# Fitting a minibinder to a ketosteroid isomerase-related protein

The surface our binder covers is made of several strands, the loops at their edges and one face of a helix, and it mixes hydrophobic side chains with polar and charged ones. It belongs to a ketosteroid isomerase-related protein from Streptosporangiaceae. All structures and binding effects here are computed rather than measured, so they may be mistaken.

Target sequence: MSVERSPQEAVTALYDAFLAGDFGAVELVLADDVQYTYLSGGPSPQRLTRRGKAEVRSFLMDISQQADLQDFSVHRILPSATTVVVQGSETARLKQQGIAVTSDWVQVFDVQAGAITHMAEYSIPVPSPTAES

Starting binder, 93 residues: GPGNYIDALLQLLDQEAVEFREKGTNPDDGEVIAMIEEVLRSVKAFGRTGEDADQAQAVADLRKHIARLKELNDPDFDKVLATFEDLLTFIAH

Predicted structure:
Amino acid sequence: MSVERSPQEAVTALYDAFLAGDFGAVELVLADDVQYTYLSGGPSPQRLTRRGKAEVRSFLMDISQQADLQDFSVHRILPSATTVVVQGSETARLKQQGIAVTSDWVQVFDVQAGAITHMAEYSIPVPSPTAES
Amino acid sequence: GPGNYIDALLQLLDQEAVEFREKGTNPDDGEVIAMIEEVLRSVKAFGRTGEDADQAQAVADLRKHIARLKELNDPDFDKVLATFEDLLTFIAH
Repeated sequence: MSVERSPQEAVTALYDAFLAGDFGAVELVLADDVQYTYLSGGPSPQRLTRRGKAEVRSFLMDISQQADLQDFSVHRILPSATTVVVQGSETARLKQQGIAVTSDWVQVFDVQAGAITHMAEYSIPVPSPTAES
Repeated sequence: GPGNYIDALLQLLDQEAVEFREKGTNPDDGEVIAMIEEVLRSVKAFGRTGEDADQAQAVADLRKHIARLKELNDPDFDKVLATFEDLLTFIAH
């Protein structure tokens, strides 16, 4: 008997595995040909693409090693058919530099057969609250 | 998101270059400023396009300047070296 994760279950499993630092579990929810795409809206916008399970896993491991995710928050999960839209935010401290980077983001996932085939992230840096007052 | 980490590191490099221009007294400051400017150009170019050729150029620039900064072995440039190393990590993969 075959048990497939729903799209939302796949996304939740990815987040749980990533936050636990369990990159074996991360690989289990990624399709072999997964694609990660990213676009930021900061002063120096960054377009990033990673393709394939190995590249995506290595990229996520590098983030975990170089940044301390102090405040990773999922605000809204909007599943629809094979797509999951997640609205969230994070504060990451870059360990070597000791600087904090706060972002509001949207992540869009495509899921097939219980595995994530595409993760697109759109992210905007959030100014410090004291800098805006 | 990882692109915002890169953006923050680029802003830090901009700040370092300004500080070297306004307040620096090290005879190597000019060389290091030129390194920063080259890295800013190539990493920003990669950031705009996401293309393999721009990635390769940014990686090549970072590796070259990391090697030179290690050869200089001057504490005045430790922040720049660390920042280039972090950029290389995020960009090379």

Each mutant is made from the baseline, the best design so far, and compared with it. Changes are always in the binder, and the residues they contact are the target's.

## L12->W and A82->P

Binder L12, in helix 1, rests against target Q97. A82, in helix 4, lies against Q96 and hydrogen-bonds to it through the backbone.

For this mutant, predicted affinity rises, and it becomes the baseline. W12 reaches I99 as well as Q97. P82 stays against Q96 without the hydrogen bond, and binder D86 also loses its bond to Q96. The larger ring may bury more hydrophobic surface, though either change could be responsible.

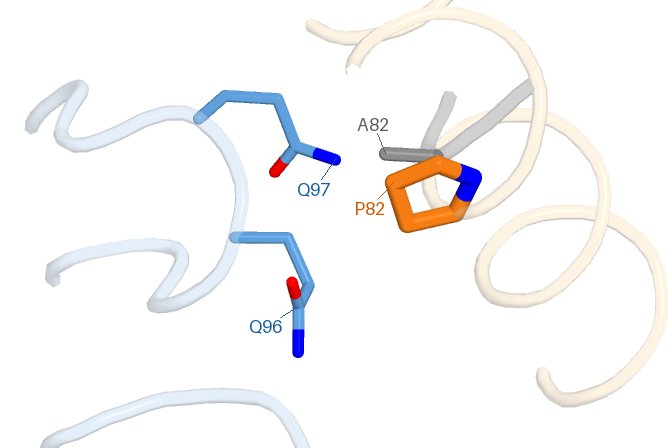
A82->P beside target Q96 and Q97, with the old side chain gray, the new one orange and target residues blue. In every panel, a dashed line is a polar contact in that particular model; some don't hold up in repeat predictions, and the text doesn't count them.

## L10->F and V43->T

Binder L10, in helix 1, grazes target S44 and Q46, while V43, in helix 2, only brushes Q46.

The mutant is predicted to bind about as tightly as the baseline, which stays. F10 settles against S44, and T43 makes no lasting contact. Both positions seem too peripheral to matter much.

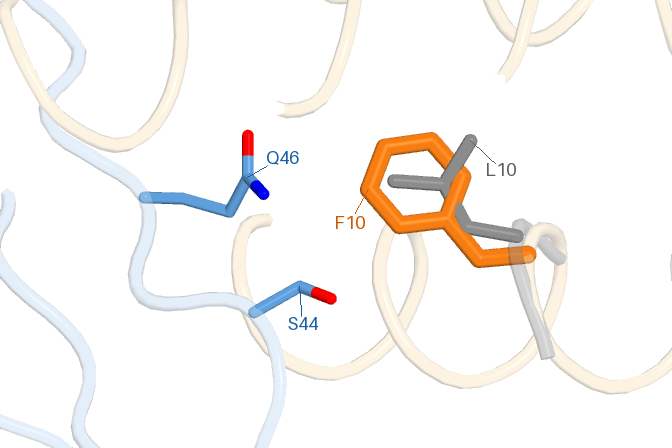
L10->F near target S44 and Q46.

## Y5->N and D86->T

Binder Y5 lies against target A92, L94 and V101 and hydrogen-bonds to E90. D86, in helix 4, touches Q66 and bonds to Q97.

With these changes, the target is expected to find the binder a looser partner, so we drop them. N5 retains only L94, and T86 bonds to Q66. Asparagine is probably too small and polar to replace a ring that covers hydrophobic surface while reaching a carboxylate.

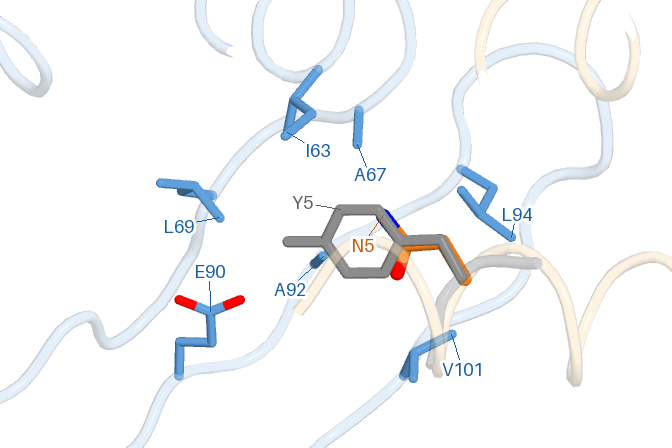
Y5->N among target residues including E90, A92, L94 and V101.

## R21->E and K44->R

Binder R21, in helix 1, has no regular partner on the target. K44, in helix 2, leans on target S44.

Predicted affinity is about level, and the baseline stands. E21 remains out of contact, while R44 adds a hydrogen bond to S44. A bond at the rim may gain little because water can offer much the same.

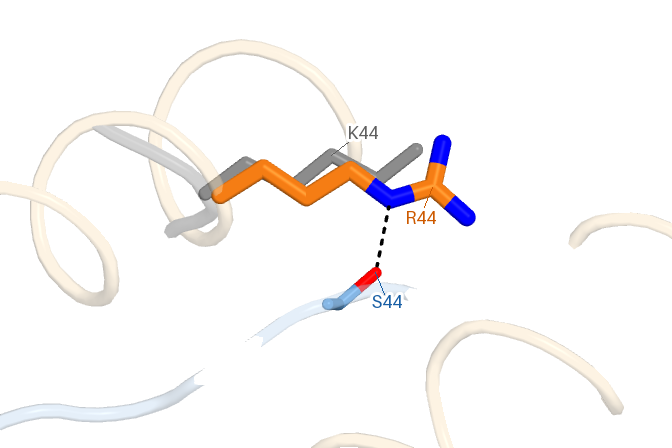
K44->R next to target S44.

## G3->E and R48->N

Binder G3 makes a backbone hydrogen bond to target Y38. R48, in helix 2, lightly touches target P45 and R47.

The mutant is predicted to bind far less tightly than the baseline and is discarded. It cannot be placed reliably on the target, so we have no new contacts to read. Plausibly, glycine's close approach to Y38 leaves no room for a charged side chain, although R48->N may contribute.

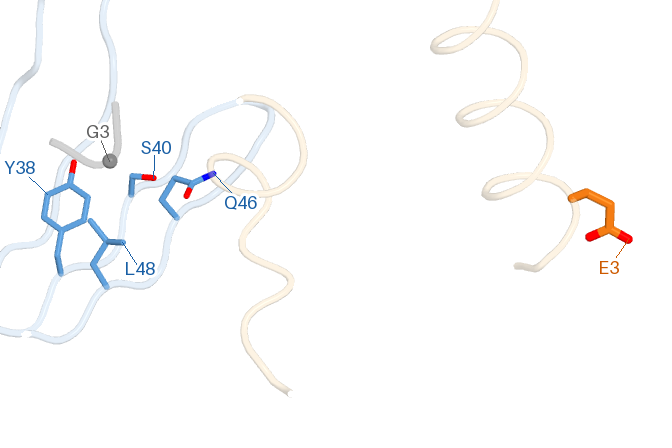
G3->E laid onto the earlier design's pose, near target Y38, S40, Q46 and L48.

## Q55->E and D86->T

Binder Q55, in helix 3, makes no consistent contact. D86 touches target Q66 and hydrogen-bonds to Q97.

The target is expected to find this mutant a tighter partner, and both changes enter the baseline. T86 bonds to both Q66 and Q97, while binder W12 leaves Q97 and binder E55 touches nothing steadily. A small neutral hydroxyl may suit these amides, though an indirect effect of Q55->E is possible. The result also points to Y5->N as the problem in the earlier pairing.

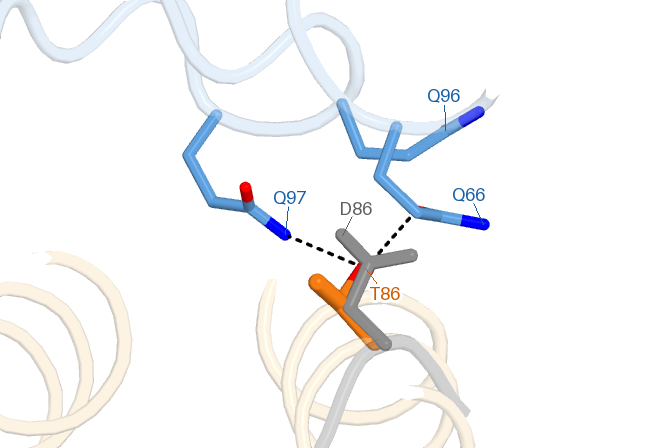
D86->T with target Q66, Q96 and Q97.

## D7->T and L10->M

Binder D7 sits against target S44, hydrogen-bonding to its backbone and side chain. L10 skims S44 and Q46.

Predicted affinity hardly moves, so we keep the baseline. T7 holds the bond to the S44 backbone, and M10 stays marginal. Binder P2 and I6 pick up target L48, while K44 leaves S44. Position 7 apparently does not need a charge.

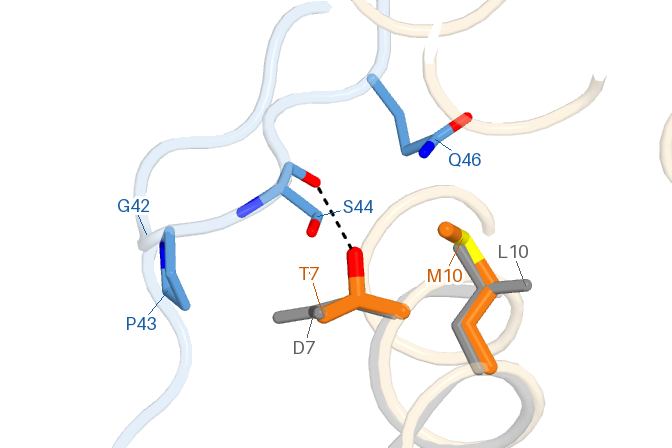
D7->T and L10->M beside target G42, P43, S44 and Q46.

## L9->D and G47->R

Binder L9 nestles against target L94 and Q97. G47, in helix 2, forms a backbone-to-backbone hydrogen bond with target R47.

The modelled complex is far weaker than the baseline's, and we set it aside. D9 bonds to Q97 but gives up L94. The new arginine loses the backbone pairing and merely skims the target between S40 and Q46. The binder shifts, and its G1 and N4 lose their bonds to Y38. Both a charge beside L94 and bulk at position 47 are plausible causes.

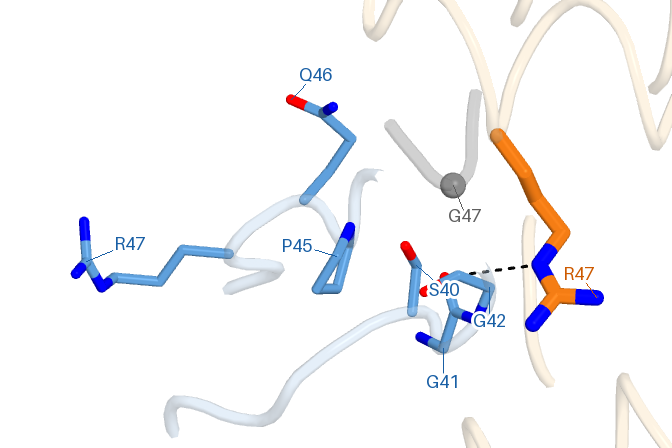
G47->R near target S40, G41, G42, P45, Q46 and R47.

## Q11->W and F90->N

Binder Q11, in helix 1, just reaches target P43. F90, in helix 4, lies against Q66 and bonds to R50 through its backbone.

The target is predicted to hold this mutant more loosely, so the baseline stays. W11 finds no stable partner. N90 keeps the R50 bond and adds one to Q66, but binder Y5 loses E90 and V101. The new bond probably cannot replace the ring's bulk against the target helix, though the changes are not tested separately.

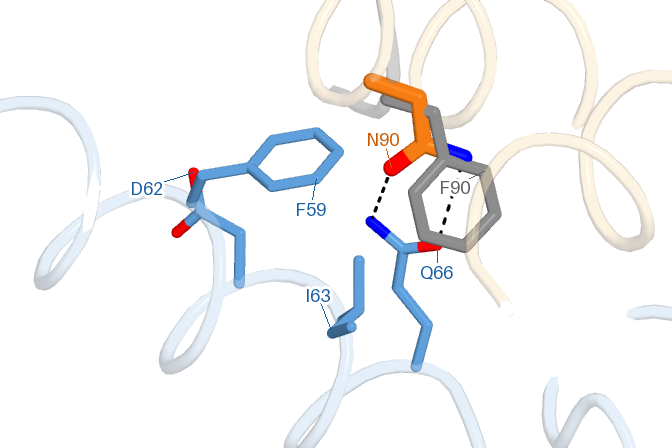
F90->N facing target F59, D62, I63 and Q66.

## G47->A and T86->S

Binder G47 pairs with the backbone of target R47, and T86 bonds to Q66 and Q97.

Predicted affinity falls, and neither change is kept. A47 preserves the pairing and touches Q46, while S86 bonds only to Q66. Threonine's methyl group may help orient its hydroxyl between the glutamines. Alanine could also carry a cost, but its contacts do not show one.

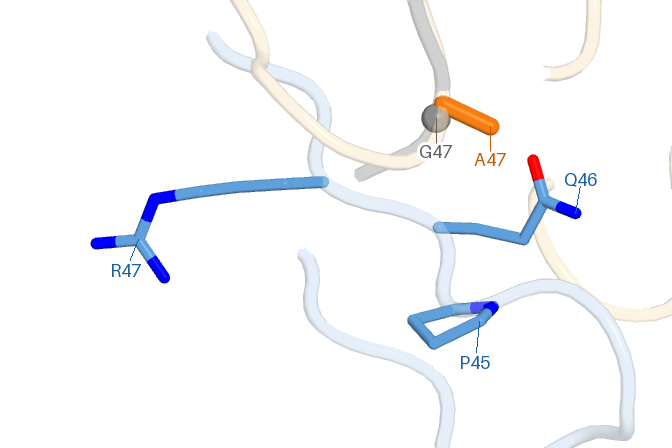
G47->A beside target P45, Q46 and R47.

## P2->I and F46->D

Binder P2 sits against target Y38, F59 and I63. F46, in helix 2, rests on L48.

Binding is predicted to be far weaker than the baseline's, and we discard the mutant. No dependable binding arrangement emerges. Isoleucine preserves hydrophobic character, so the likelier cause is aspartate beside target L48, where it may also disturb the binder's fold. A poor fit of the branched I2 remains possible.

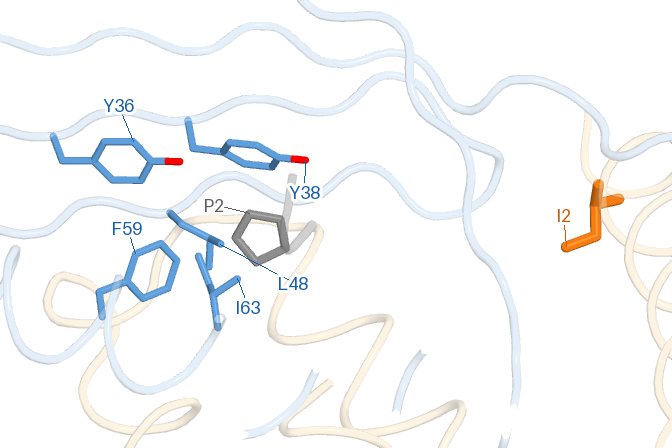
P2->I laid onto the earlier design's pose, among target Y36, Y38, L48, F59 and I63.

## D7->T and H93->D

Binder D7 hydrogen-bonds to target S44. The C-terminal H93 lies against R50 and bonds to it.

The target is expected to find this a looser partner, so the baseline holds. T7 again bonds to the S44 backbone. D93 makes a backbone bond to R50 but brings its negative charge close to target D62. Since D7->T is tolerated alongside L10->M, that repulsion is the likelier explanation.

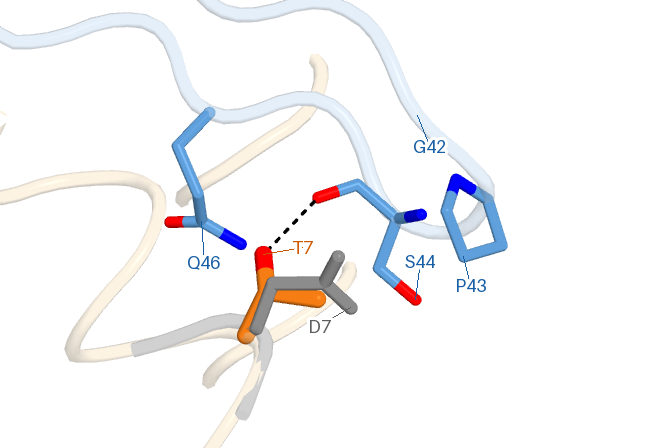
D7->T near target G42, P43, S44 and Q46.

## G1->K and G47->L

The backbone of binder G1 bonds to target Y38, E90 and S123. G47 pairs with target R47.

Predicted affinity drops sharply, and the mutant is dropped too. K1 forms salt bridges with E90 and E121 and touches S103, W105 and S123. However, L47 loses the backbone pairing, binder G3 loses Y38, and I6 loses Q46. Either larger side chain may push the binder out of position, and the salt bridges do not compensate.

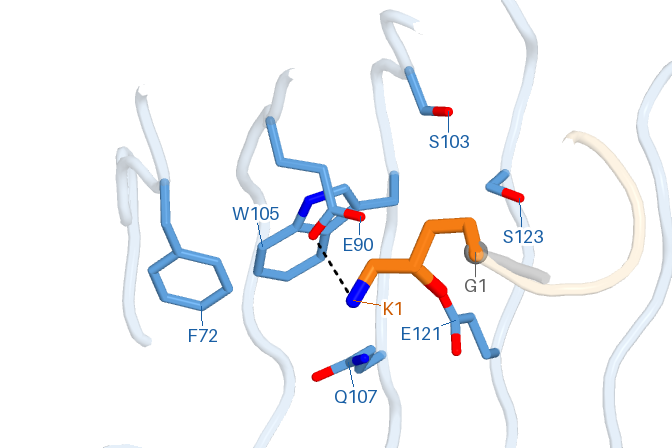
G1->K among target residues including E90, S103, W105, E121 and S123.

## Y5->R and A92->Q

Binder Y5 bonds to target E90 and covers target A92, L94 and V101. The binder's own A92, near its C-terminus, brushes R50.

The mutant is predicted to bind less tightly than the baseline and is not kept. R5 forms a salt bridge with E90, bonds to the I63 backbone and touches target A67 and A92, but leaves L94 and V101. Binder Q92 has no steady partner, and G1 loses Y38 and E90. As with asparagine, polar contacts seem a poor exchange for the ring's hydrophobic coverage.

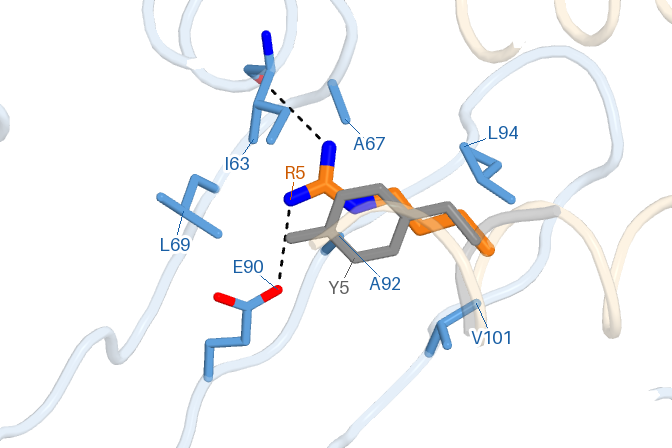
Y5->R among target residues including I63, A67, E90, A92, L94 and V101.

## P82->R and T89->I

In helix 4, binder P82 now only grazes target Q96 and Q97, while T89 rests against D62 and Q66.

The target is expected to hold this mutant about equally well, so the baseline remains. R82 is just as marginal, I89 keeps the same neighbors, and binder T86 loses its bond to Q66. Extra hydrophobicity probably offers little against such polar partners.

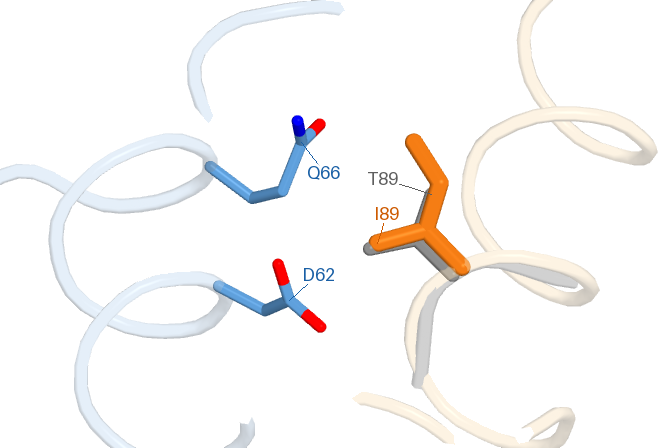
T89->I against target D62 and Q66.

## P2->Y and D7->N

Binder P2 contacts target Y38, F59 and I63, and D7 bonds to the backbone and side chain of S44.

Predicted affinity rises, and both changes are carried forward. Y2 lies against Y38, L48 and F59. N7 touches P43 and S44 and keeps the bond to the S44 backbone. Binder G1 gains a bond to S103, although G1 and N4 lose their backbone bonds to Y38. The aromatic ring may fill this hydrophobic patch better, but asparagine could share the credit.

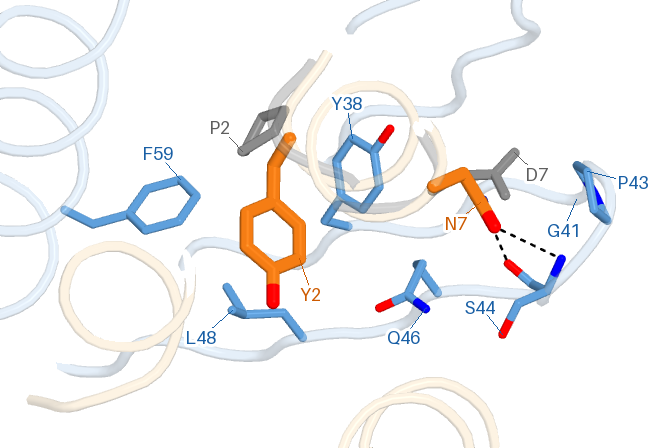
P2->Y and D7->N with target residues including Y38, P43, S44, L48 and F59.

## What this target wants from a binder

The best design carries P2->Y, D7->N, L12->W, Q55->E, A82->P and D86->T. It is predicted to bind far more tightly than the starting binder, with a confidently modelled interface.

Final sequence: GYGNYINALLQWLDQEAVEFREKGTNPDDGEVIAMIEEVLRSVKAFGRTGEDADEAQAVADLRKHIARLKELNDPDFDKVLPTFETLLTFIAH

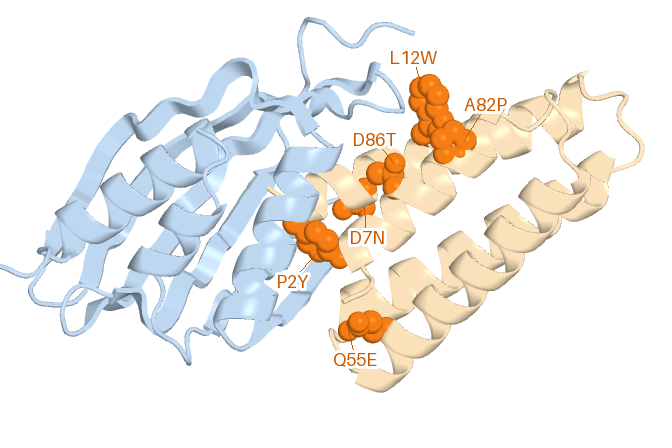
The whole final complex, with the target pale blue, the binder pale orange and side chains that differ from the start as orange spheres.

Because the changes come in pairs, single-position lessons are inferences. The predictions favor an interface led by the binder's N-terminus and helix 1. Tyrosine at position 2 meets target Y38, L48 and F59, and tyrosine at 5 covers L94 and V101 while bonding to E90. Binder N4 bonds to S103 and S123, and hydrophobic L9 and W12 extend the contact toward L94 and I99.

They also favor glycine at binder positions 1, 3 and 47, where the backbone makes the hydrogen bonds, and a small polar side chain at 7 for the S44 backbone. In helix 4, threonine suits position 86, between target Q66 and Q97, and phenylalanine suits 90, against I63 and Q66. Binder positions 10, 21, 43, 44, 82 and 89 appear tolerant of the substitutions tried.

The predictions argue against enlarging those glycines, placing aspartate at binder positions 9, 46 or 93, and trading an aromatic ring for a polar side chain, even when the trade brings a new hydrogen bond or salt bridge.